# A nanobody against an alphaproteobacterial helix-turn-helix protein

A lone tryptophan, set in a loop near the amino terminus, marked the binding site on this helix-turn-helix protein from Alphaproteobacteria. Beside it lay helices that mixed aromatic and aliphatic side chains with many glutamates.

Target sequence: MAEQLDLKPWDATEFLDSEEMISEYLAVAFEEGDAEEIRIALNNVARARGMSDLQKETGLSRSALYKALGEGGNPTLDTLLAIVKALGVKMSVVG

Starting nanobody: EVQLVESGGGLVQPGGSLRLSCAASGFTLSRLDVIGWVRRAPGKGEELVARIILLLGNTYYADSVKGRFTISADISKNTAYLQMNSLRVEDTAVYYCARINLLSEPDLDNIIWGQGTLVTVSS

In silico complex, binder last:
């Protein structure tokens, strides 16, 4: 077993610091991730950008966003699409 | 058995170079991984030396090593590297490789640590 080091766990939001990084991160998450992994990715991006901005652009309450994107969340399709749109991301399907 | 295996440490004179390797075993490095090198010197705490975000290749270096150390990764070889040039006595430490996956909850254990490799810089 690796020796336990006294370091804070790294938070993914610390690495999501540009539009290019966020765009590529979400693209890979949607390409390769299952529903839970996509939820995690969206939550990490939402936290990196700020829940207040997302709340403003989606019209959803902070509680609704946290419930949709937080641990155990499973947003409706309508809620998912609202969030994706508010994040400024376009979705497409490739075969 | 998911693990990271460091190699390439050893004894080197000041001004010398070493290349550390960090090989992933039991899992495959992905574009959503972040690889970092952390060192611990006797009597000092941990210092994040360098890290690379595999998605776009973005790097960070501690001021103490900037310009002398280069982090890189080769996903096809499932391995990350730390090239250490112009080594100084104060670089003496155990160097640990660490991996974070960006598809992790912030409060879950999302870090895989290696066992460490000793680098000694001494005349």

All structures and binding effects described here were predicted by computation, and experiments might show otherwise. Residues are numbered sequentially along each chain, without an antibody numbering scheme.

In the starting model, the nanobody's framework lay against the target's amino-terminal loop, while its complementarity-determining regions (CDRs) reached from target Trp10 across the helices. Each mutant was made from the best design so far, the incumbent, and compared with it.

## Isoleucine 100 to threonine

Changing isoleucine 100 to threonine in CDR3 was predicted to be tolerated, with no clear gain, and the starting design remained the incumbent. Both side chains rested against target Trp10. Elsewhere, hydrogen bonds to target Asp6 and Asn44 disappeared while packing on target Leu5 and Ile40 increased. Isoleucine apparently offered little here that a smaller, more polar residue could not.

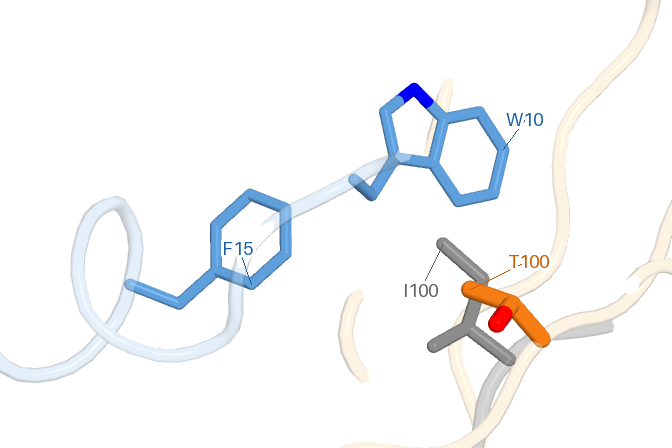
Isoleucine 100 to threonine, with the old side chain in gray, the new one in orange, and target Trp10 and Phe15 in blue. Dashes in these pictures mark polar contacts in a single prediction; some don't hold up in repeat predictions, and the text doesn't count them.

## Leucine 32 to phenylalanine

The modelled interaction got stronger on changing leucine 32 to phenylalanine in CDR1, and this mutant became the incumbent. Leucine had touched target Tyr25 and Val28. The ring kept these partners and extended to target Ala29, while binder Leu55 also came against target Val28. The larger nonpolar side chain probably covered this hydrophobic face of the helix more completely.

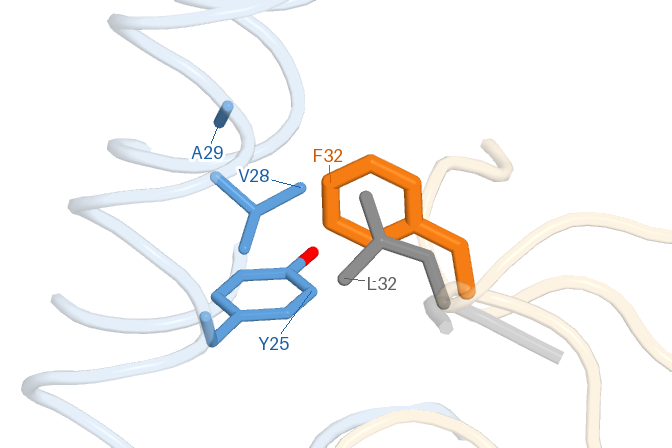
Leucine 32 to phenylalanine beside target Tyr25, Val28 and Ala29.

## Arginine 31 to leucine

The substitution of arginine 31 to leucine in CDR1 left predicted binding about the same and was not kept. Arginine had lain against target Val28 and formed a salt bridge with target Glu32, whereas leucine only grazed Val28. The ion pair seemed to be worth little, as often happens when water competes for both charges.

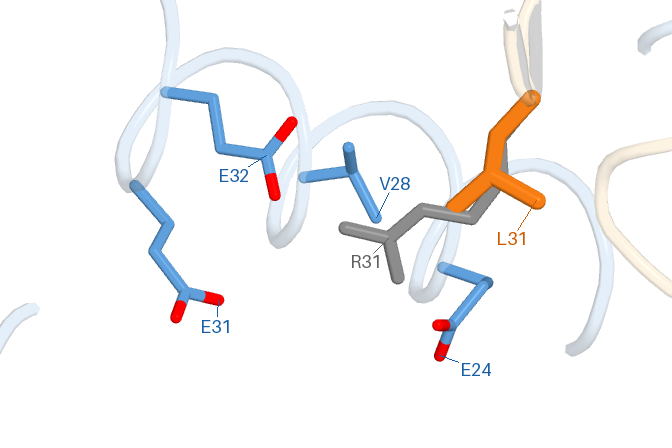
Arginine 31 to leucine, with target Glu24, Val28, Glu31 and Glu32.

## Isoleucine 100 to tyrosine

Converting isoleucine 100 to tyrosine was predicted to be advantageous, giving a new incumbent that carried both Phe32 and Tyr100. Where isoleucine had met only target Trp10, tyrosine spread across Trp10, Asp11, Ala12 and Phe15 and formed a hydrogen bond to the backbone of Ala12. The framework also gained contacts with target Ala2 and Leu7. A broad ring plausibly suited this junction of loop and helix, although this mutant alone could not separate the ring's contribution from the hydroxyl's.

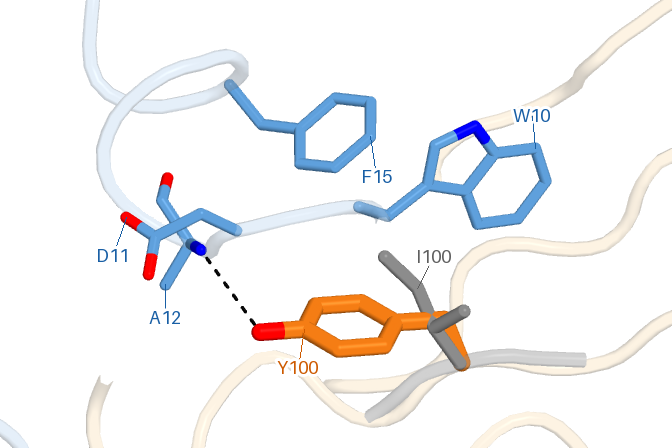
Isoleucine 100 to tyrosine among target Trp10, Asp11, Ala12 and Phe15.

## Phenylalanine 32 to leucine

Returning phenylalanine 32 to leucine made the modelled interaction weaker, so Phe32 stayed. The contact with target Ala29 vanished, as did those of binder Leu55 with target Val28 and binder Tyr100 with target Phe15. New salt bridges to target Glu14 and Glu31 did not make up the difference. Phenylalanine was thus preferred whether binder position 100 held isoleucine or tyrosine.

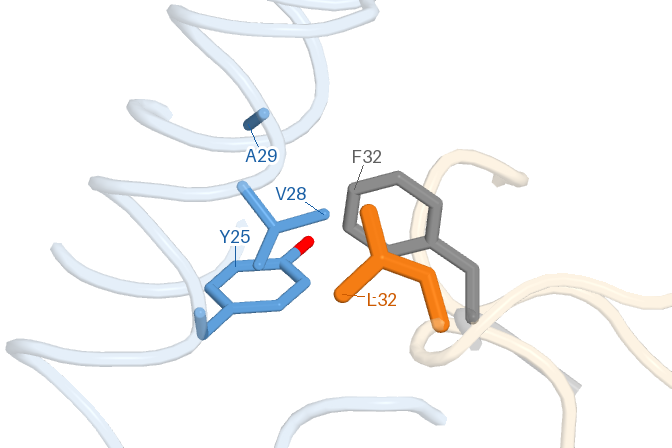
Phenylalanine 32 to leucine beside target Tyr25, Val28 and Ala29.

## Aspartate 107 to asparagine

The change of aspartate 107 to asparagine in CDR3 was predicted to be neutral, and the incumbent stood. Either residue merely brushed target Asp11. Removing a negative charge near another can relieve repulsion, but this approach was probably too marginal to matter.

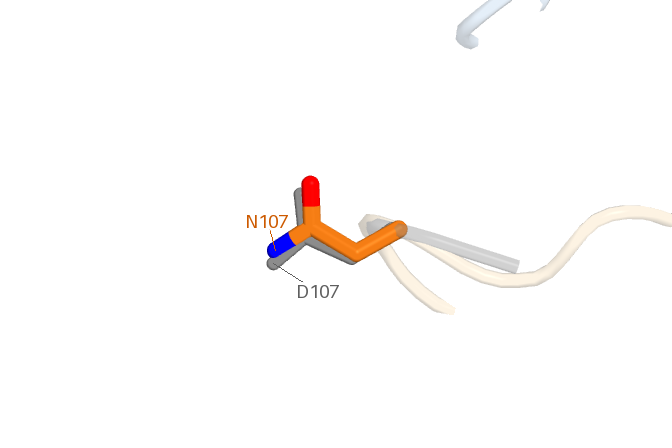
Aspartate 107 to asparagine, with no target residue near enough to be drawn.

## Leucine 103 to threonine

Changing leucine 103 to threonine in CDR3 was predicted to be damaging, and leucine was retained. It had nestled against target Tyr25, Glu37 and Ala41, while threonine made only glancing contact with target Tyr25, Ile40 and Asn44. The shorter, more polar side chain probably could not fill the space between these helical segments.

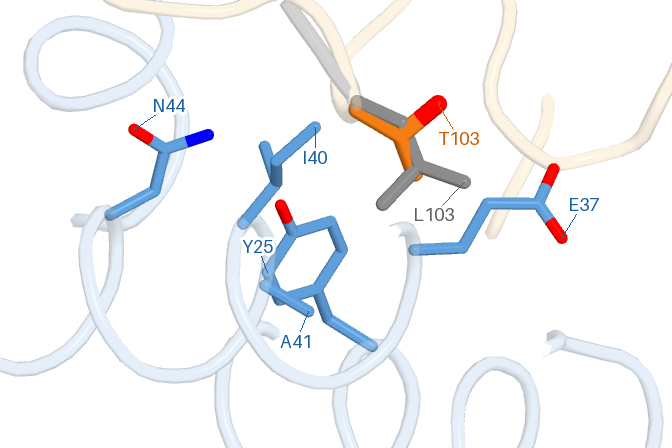
Leucine 103 to threonine, with target Tyr25, Glu37, Ile40, Ala41 and Asn44.

## Arginine 31 to leucine in the presence of Tyr100

Repeated on the incumbent carrying Tyr100, arginine 31 to leucine was again predicted to be tolerated, and it was not adopted. As before, the salt bridge to target Glu32 was lost and contact with target Val28 became faint. Agreement between the two backgrounds supported the inference that this bridge was dispensable.

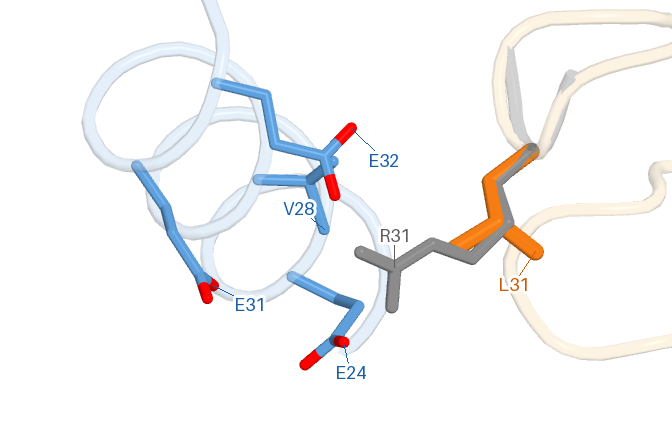
Arginine 31 to leucine near target Glu24, Val28, Glu31 and Glu32.

## Tyrosine 100 to phenylalanine

The modelled interaction held steady on changing tyrosine 100 to phenylalanine, and the incumbent kept its tyrosine. Phenylalanine preserved the packing against target Trp10, Asp11, Ala12 and Phe15 but, lacking a hydroxyl, gave up the hydrogen bond to the Ala12 backbone. The aromatic ring, which neither isoleucine nor threonine could supply, was therefore the likely source of the earlier gain.

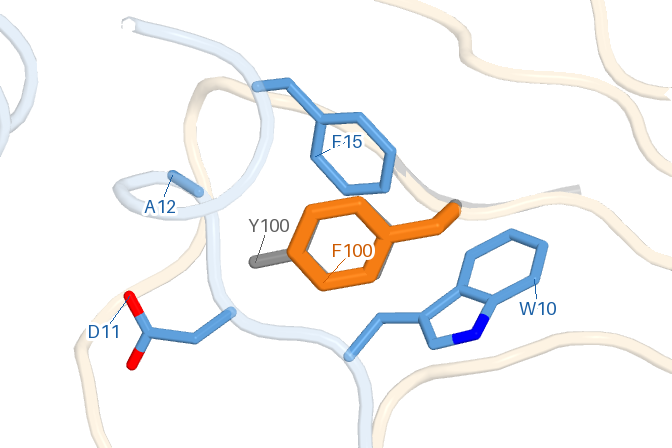
Tyrosine 100 to phenylalanine among target Trp10, Asp11, Ala12 and Phe15.

## Arginine 51 to histidine

In CDR2, arginine 51 to histidine made no appreciable difference to predicted binding and was not carried forward. Both residues leaned on target Phe15, and the other contacts were unchanged. The position seemed to need neither arginine's length nor its full positive charge.

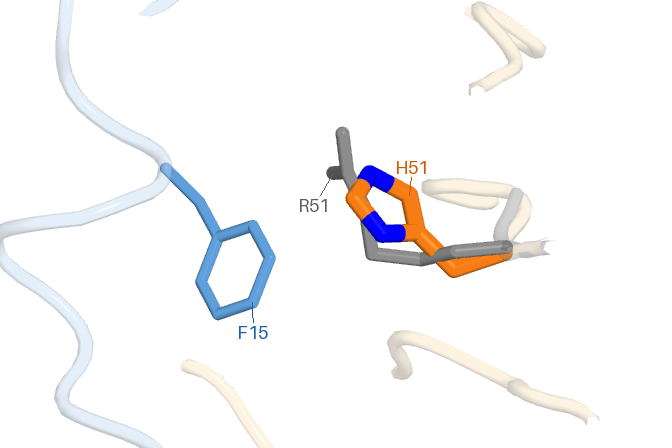
Arginine 51 to histidine next to target Phe15.

## Leucine 56 to serine

The modelled interaction got much weaker with the substitution of leucine 56 to serine in CDR2, and the incumbent remained. Leucine had covered target Glu20, Met21 and Glu24, of which serine reached only Met21. The nanobody also shifted, gaining contacts around target Pro9 and Trp10 while losing others at Asp6, Leu7 and Phe15. Leucine may have steadied the whole arrangement by packing on the methionine and the nonpolar stems of the glutamates.

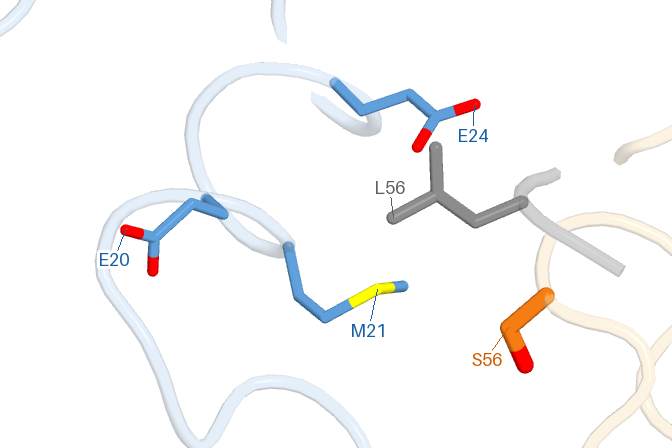
Leucine 56 to serine, with target Glu20, Met21 and Glu24.

## Phenylalanine 32 to aspartate

Changing phenylalanine 32 to aspartate was predicted to be severely damaging, and the mutant was set aside. Aspartate still touched target Val28 but lost Tyr25 and Ala29, and it brought a negative charge close to target Glu32. Binder Arg31 also lost its salt bridge to that glutamate. Since the bridge had appeared dispensable, lost hydrophobic cover and charge repulsion were the likelier causes.

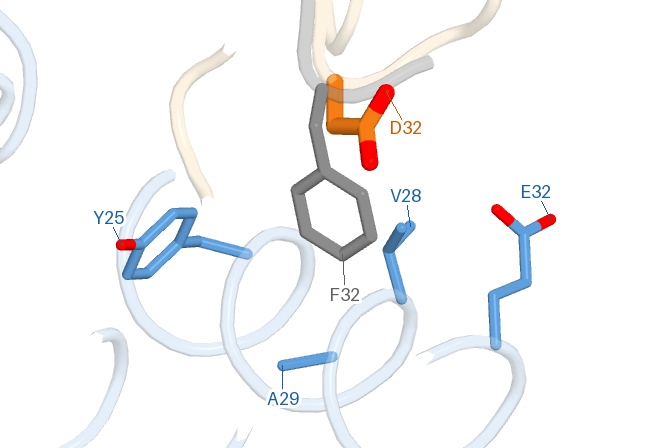
Phenylalanine 32 to aspartate beside target Tyr25, Val28, Ala29 and Glu32.

## Leucine 102 to aspartate

In CDR3, leucine 102 to aspartate was predicted to be highly damaging and was not kept. Leucine had sat among target Ala12, Phe15 and Tyr25, with its backbone hydrogen-bonded to target Tyr25 and Asn44. The mutant could not be placed reliably on the target, so its contacts were unknown. The cost of burying a carboxylate among nonpolar groups offered a plausible explanation.

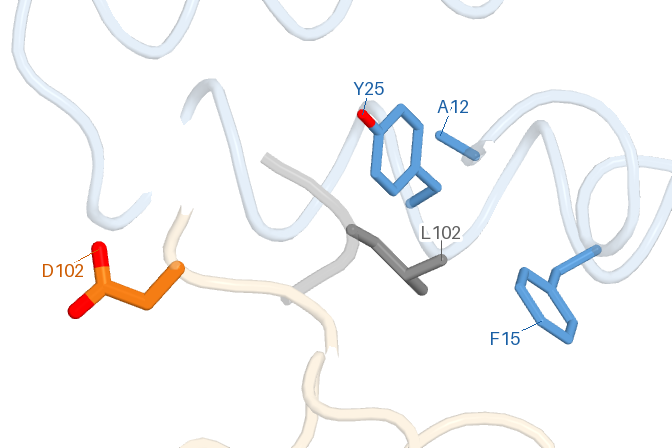
Leucine 102 to aspartate, laid onto the earlier design's pose, with target Ala12, Phe15 and Tyr25.

## Leucine 55 to phenylalanine

Enlarging leucine 55 to phenylalanine in CDR2 made the modelled interaction far weaker, leaving the incumbent in place. Leucine had contacted target Met21, Glu24, Tyr25 and Val28, but the ring retained only Glu24 and Tyr25. Nearby, binder Ile53 parted from target Met21 and binder Leu56 from target Glu20. The same exchange that had helped at binder position 32 probably introduced a shape that fitted poorly here and disturbed its neighbours.

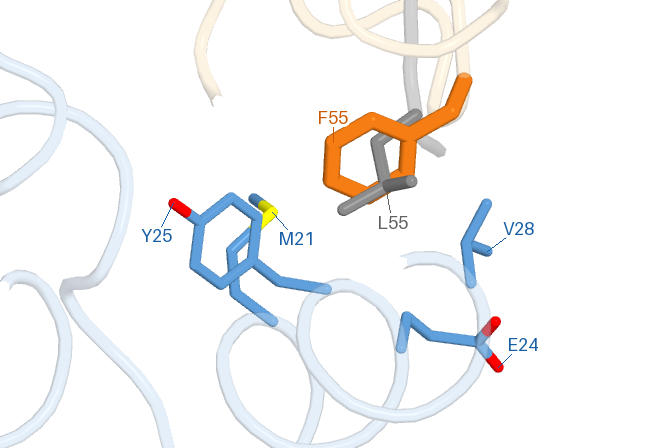
Leucine 55 to phenylalanine, with target Met21, Glu24, Tyr25 and Val28.

## Leucine 102 to asparagine

A large loss in predicted binding followed the change of leucine 102 to asparagine, and leucine stayed. Asparagine kept the backbone hydrogen bonds and the packing on target Ala12 and Phe15, and it even added a hydrogen bond to target Trp10. It no longer packed against target Tyr25, however. Together with the aspartate mutant, this suggested that the site needed a nonpolar occupant and that even an uncharged polar group was costly.

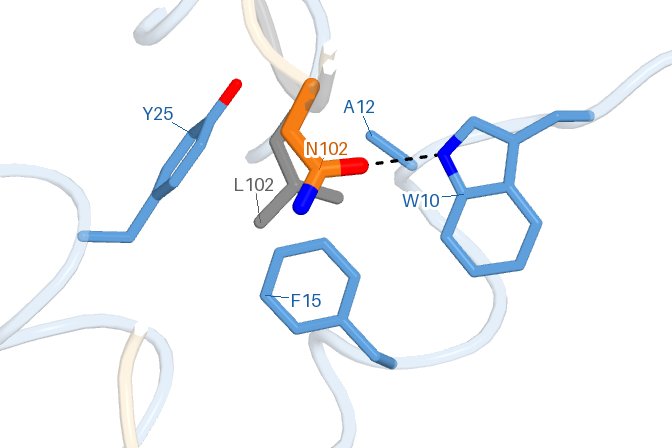
Leucine 102 to asparagine among target Trp10, Ala12, Phe15 and Tyr25.

## Leucine 103 to proline

The substitution of leucine 103 to proline was predicted to be strongly damaging and did not displace the incumbent. Packing on target Tyr25, Glu37 and Ala41 gave way to slight contact with target Tyr25, Ile40 and Asn44. Threonine had shown the same pattern, so the contacts did not explain the greater loss. Proline's restricted backbone may additionally have strained CDR3.

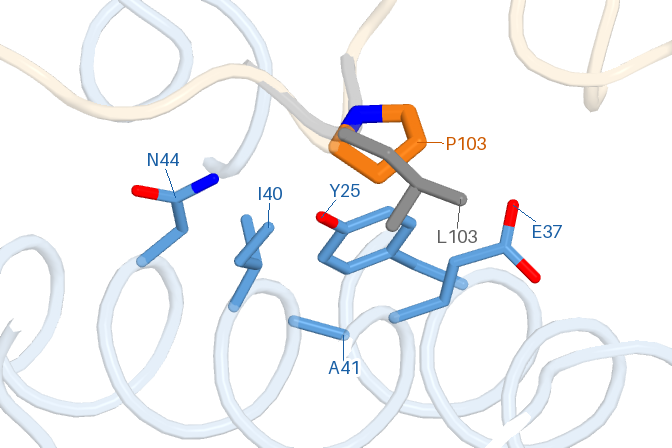
Leucine 103 to proline, with target Tyr25, Glu37, Ile40, Ala41 and Asn44.

## The final design

The best design combined leucine 32 to phenylalanine with isoleucine 100 to tyrosine. Its modelled interaction was far stronger than that of the starting nanobody, and its interface was predicted with confidence.

Final sequence: EVQLVESGGGLVQPGGSLRLSCAASGFTLSRFDVIGWVRRAPGKGEELVARIILLLGNTYYADSVKGRFTISADISKNTAYLQMNSLRVEDTAVYYCARYNLLSEPDLDNIIWGQGTLVTVSS

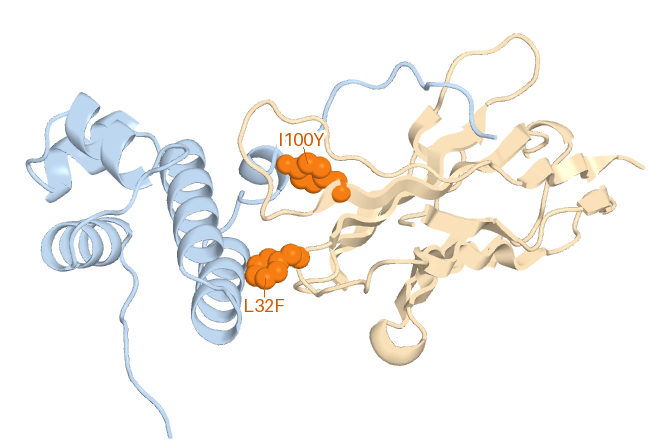
The whole final complex, with the target in pale blue, the binder in pale orange and the side chains that differ from the start as orange spheres.

## What this target wants from a binder

The predictions favored close nonpolar packing, despite the site's many acidic residues. Aromatic rings did best at binder position 32, against target Tyr25, Val28 and Ala29, and at position 100, where tyrosine or phenylalanine spanned target Trp10 to Phe15. Leucine outperformed every alternative tried at binder positions 55 and 56, around target Met21, and at 102 and 103, around target Tyr25. Binder positions 31, 51 and 107 tolerated the replacement of their charged residues, while the framework contacts went untested.

The models disfavored small or polar residues at binder positions 56, 102 and 103, and especially serine at 56, aspartate or asparagine at 102 and proline at 103. They also strongly disfavored aspartate at 32 and the bulk of phenylalanine at 55. At the positions examined, they rewarded a hydrophobic side chain of fitting shape more than an extra hydrogen bond or salt bridge.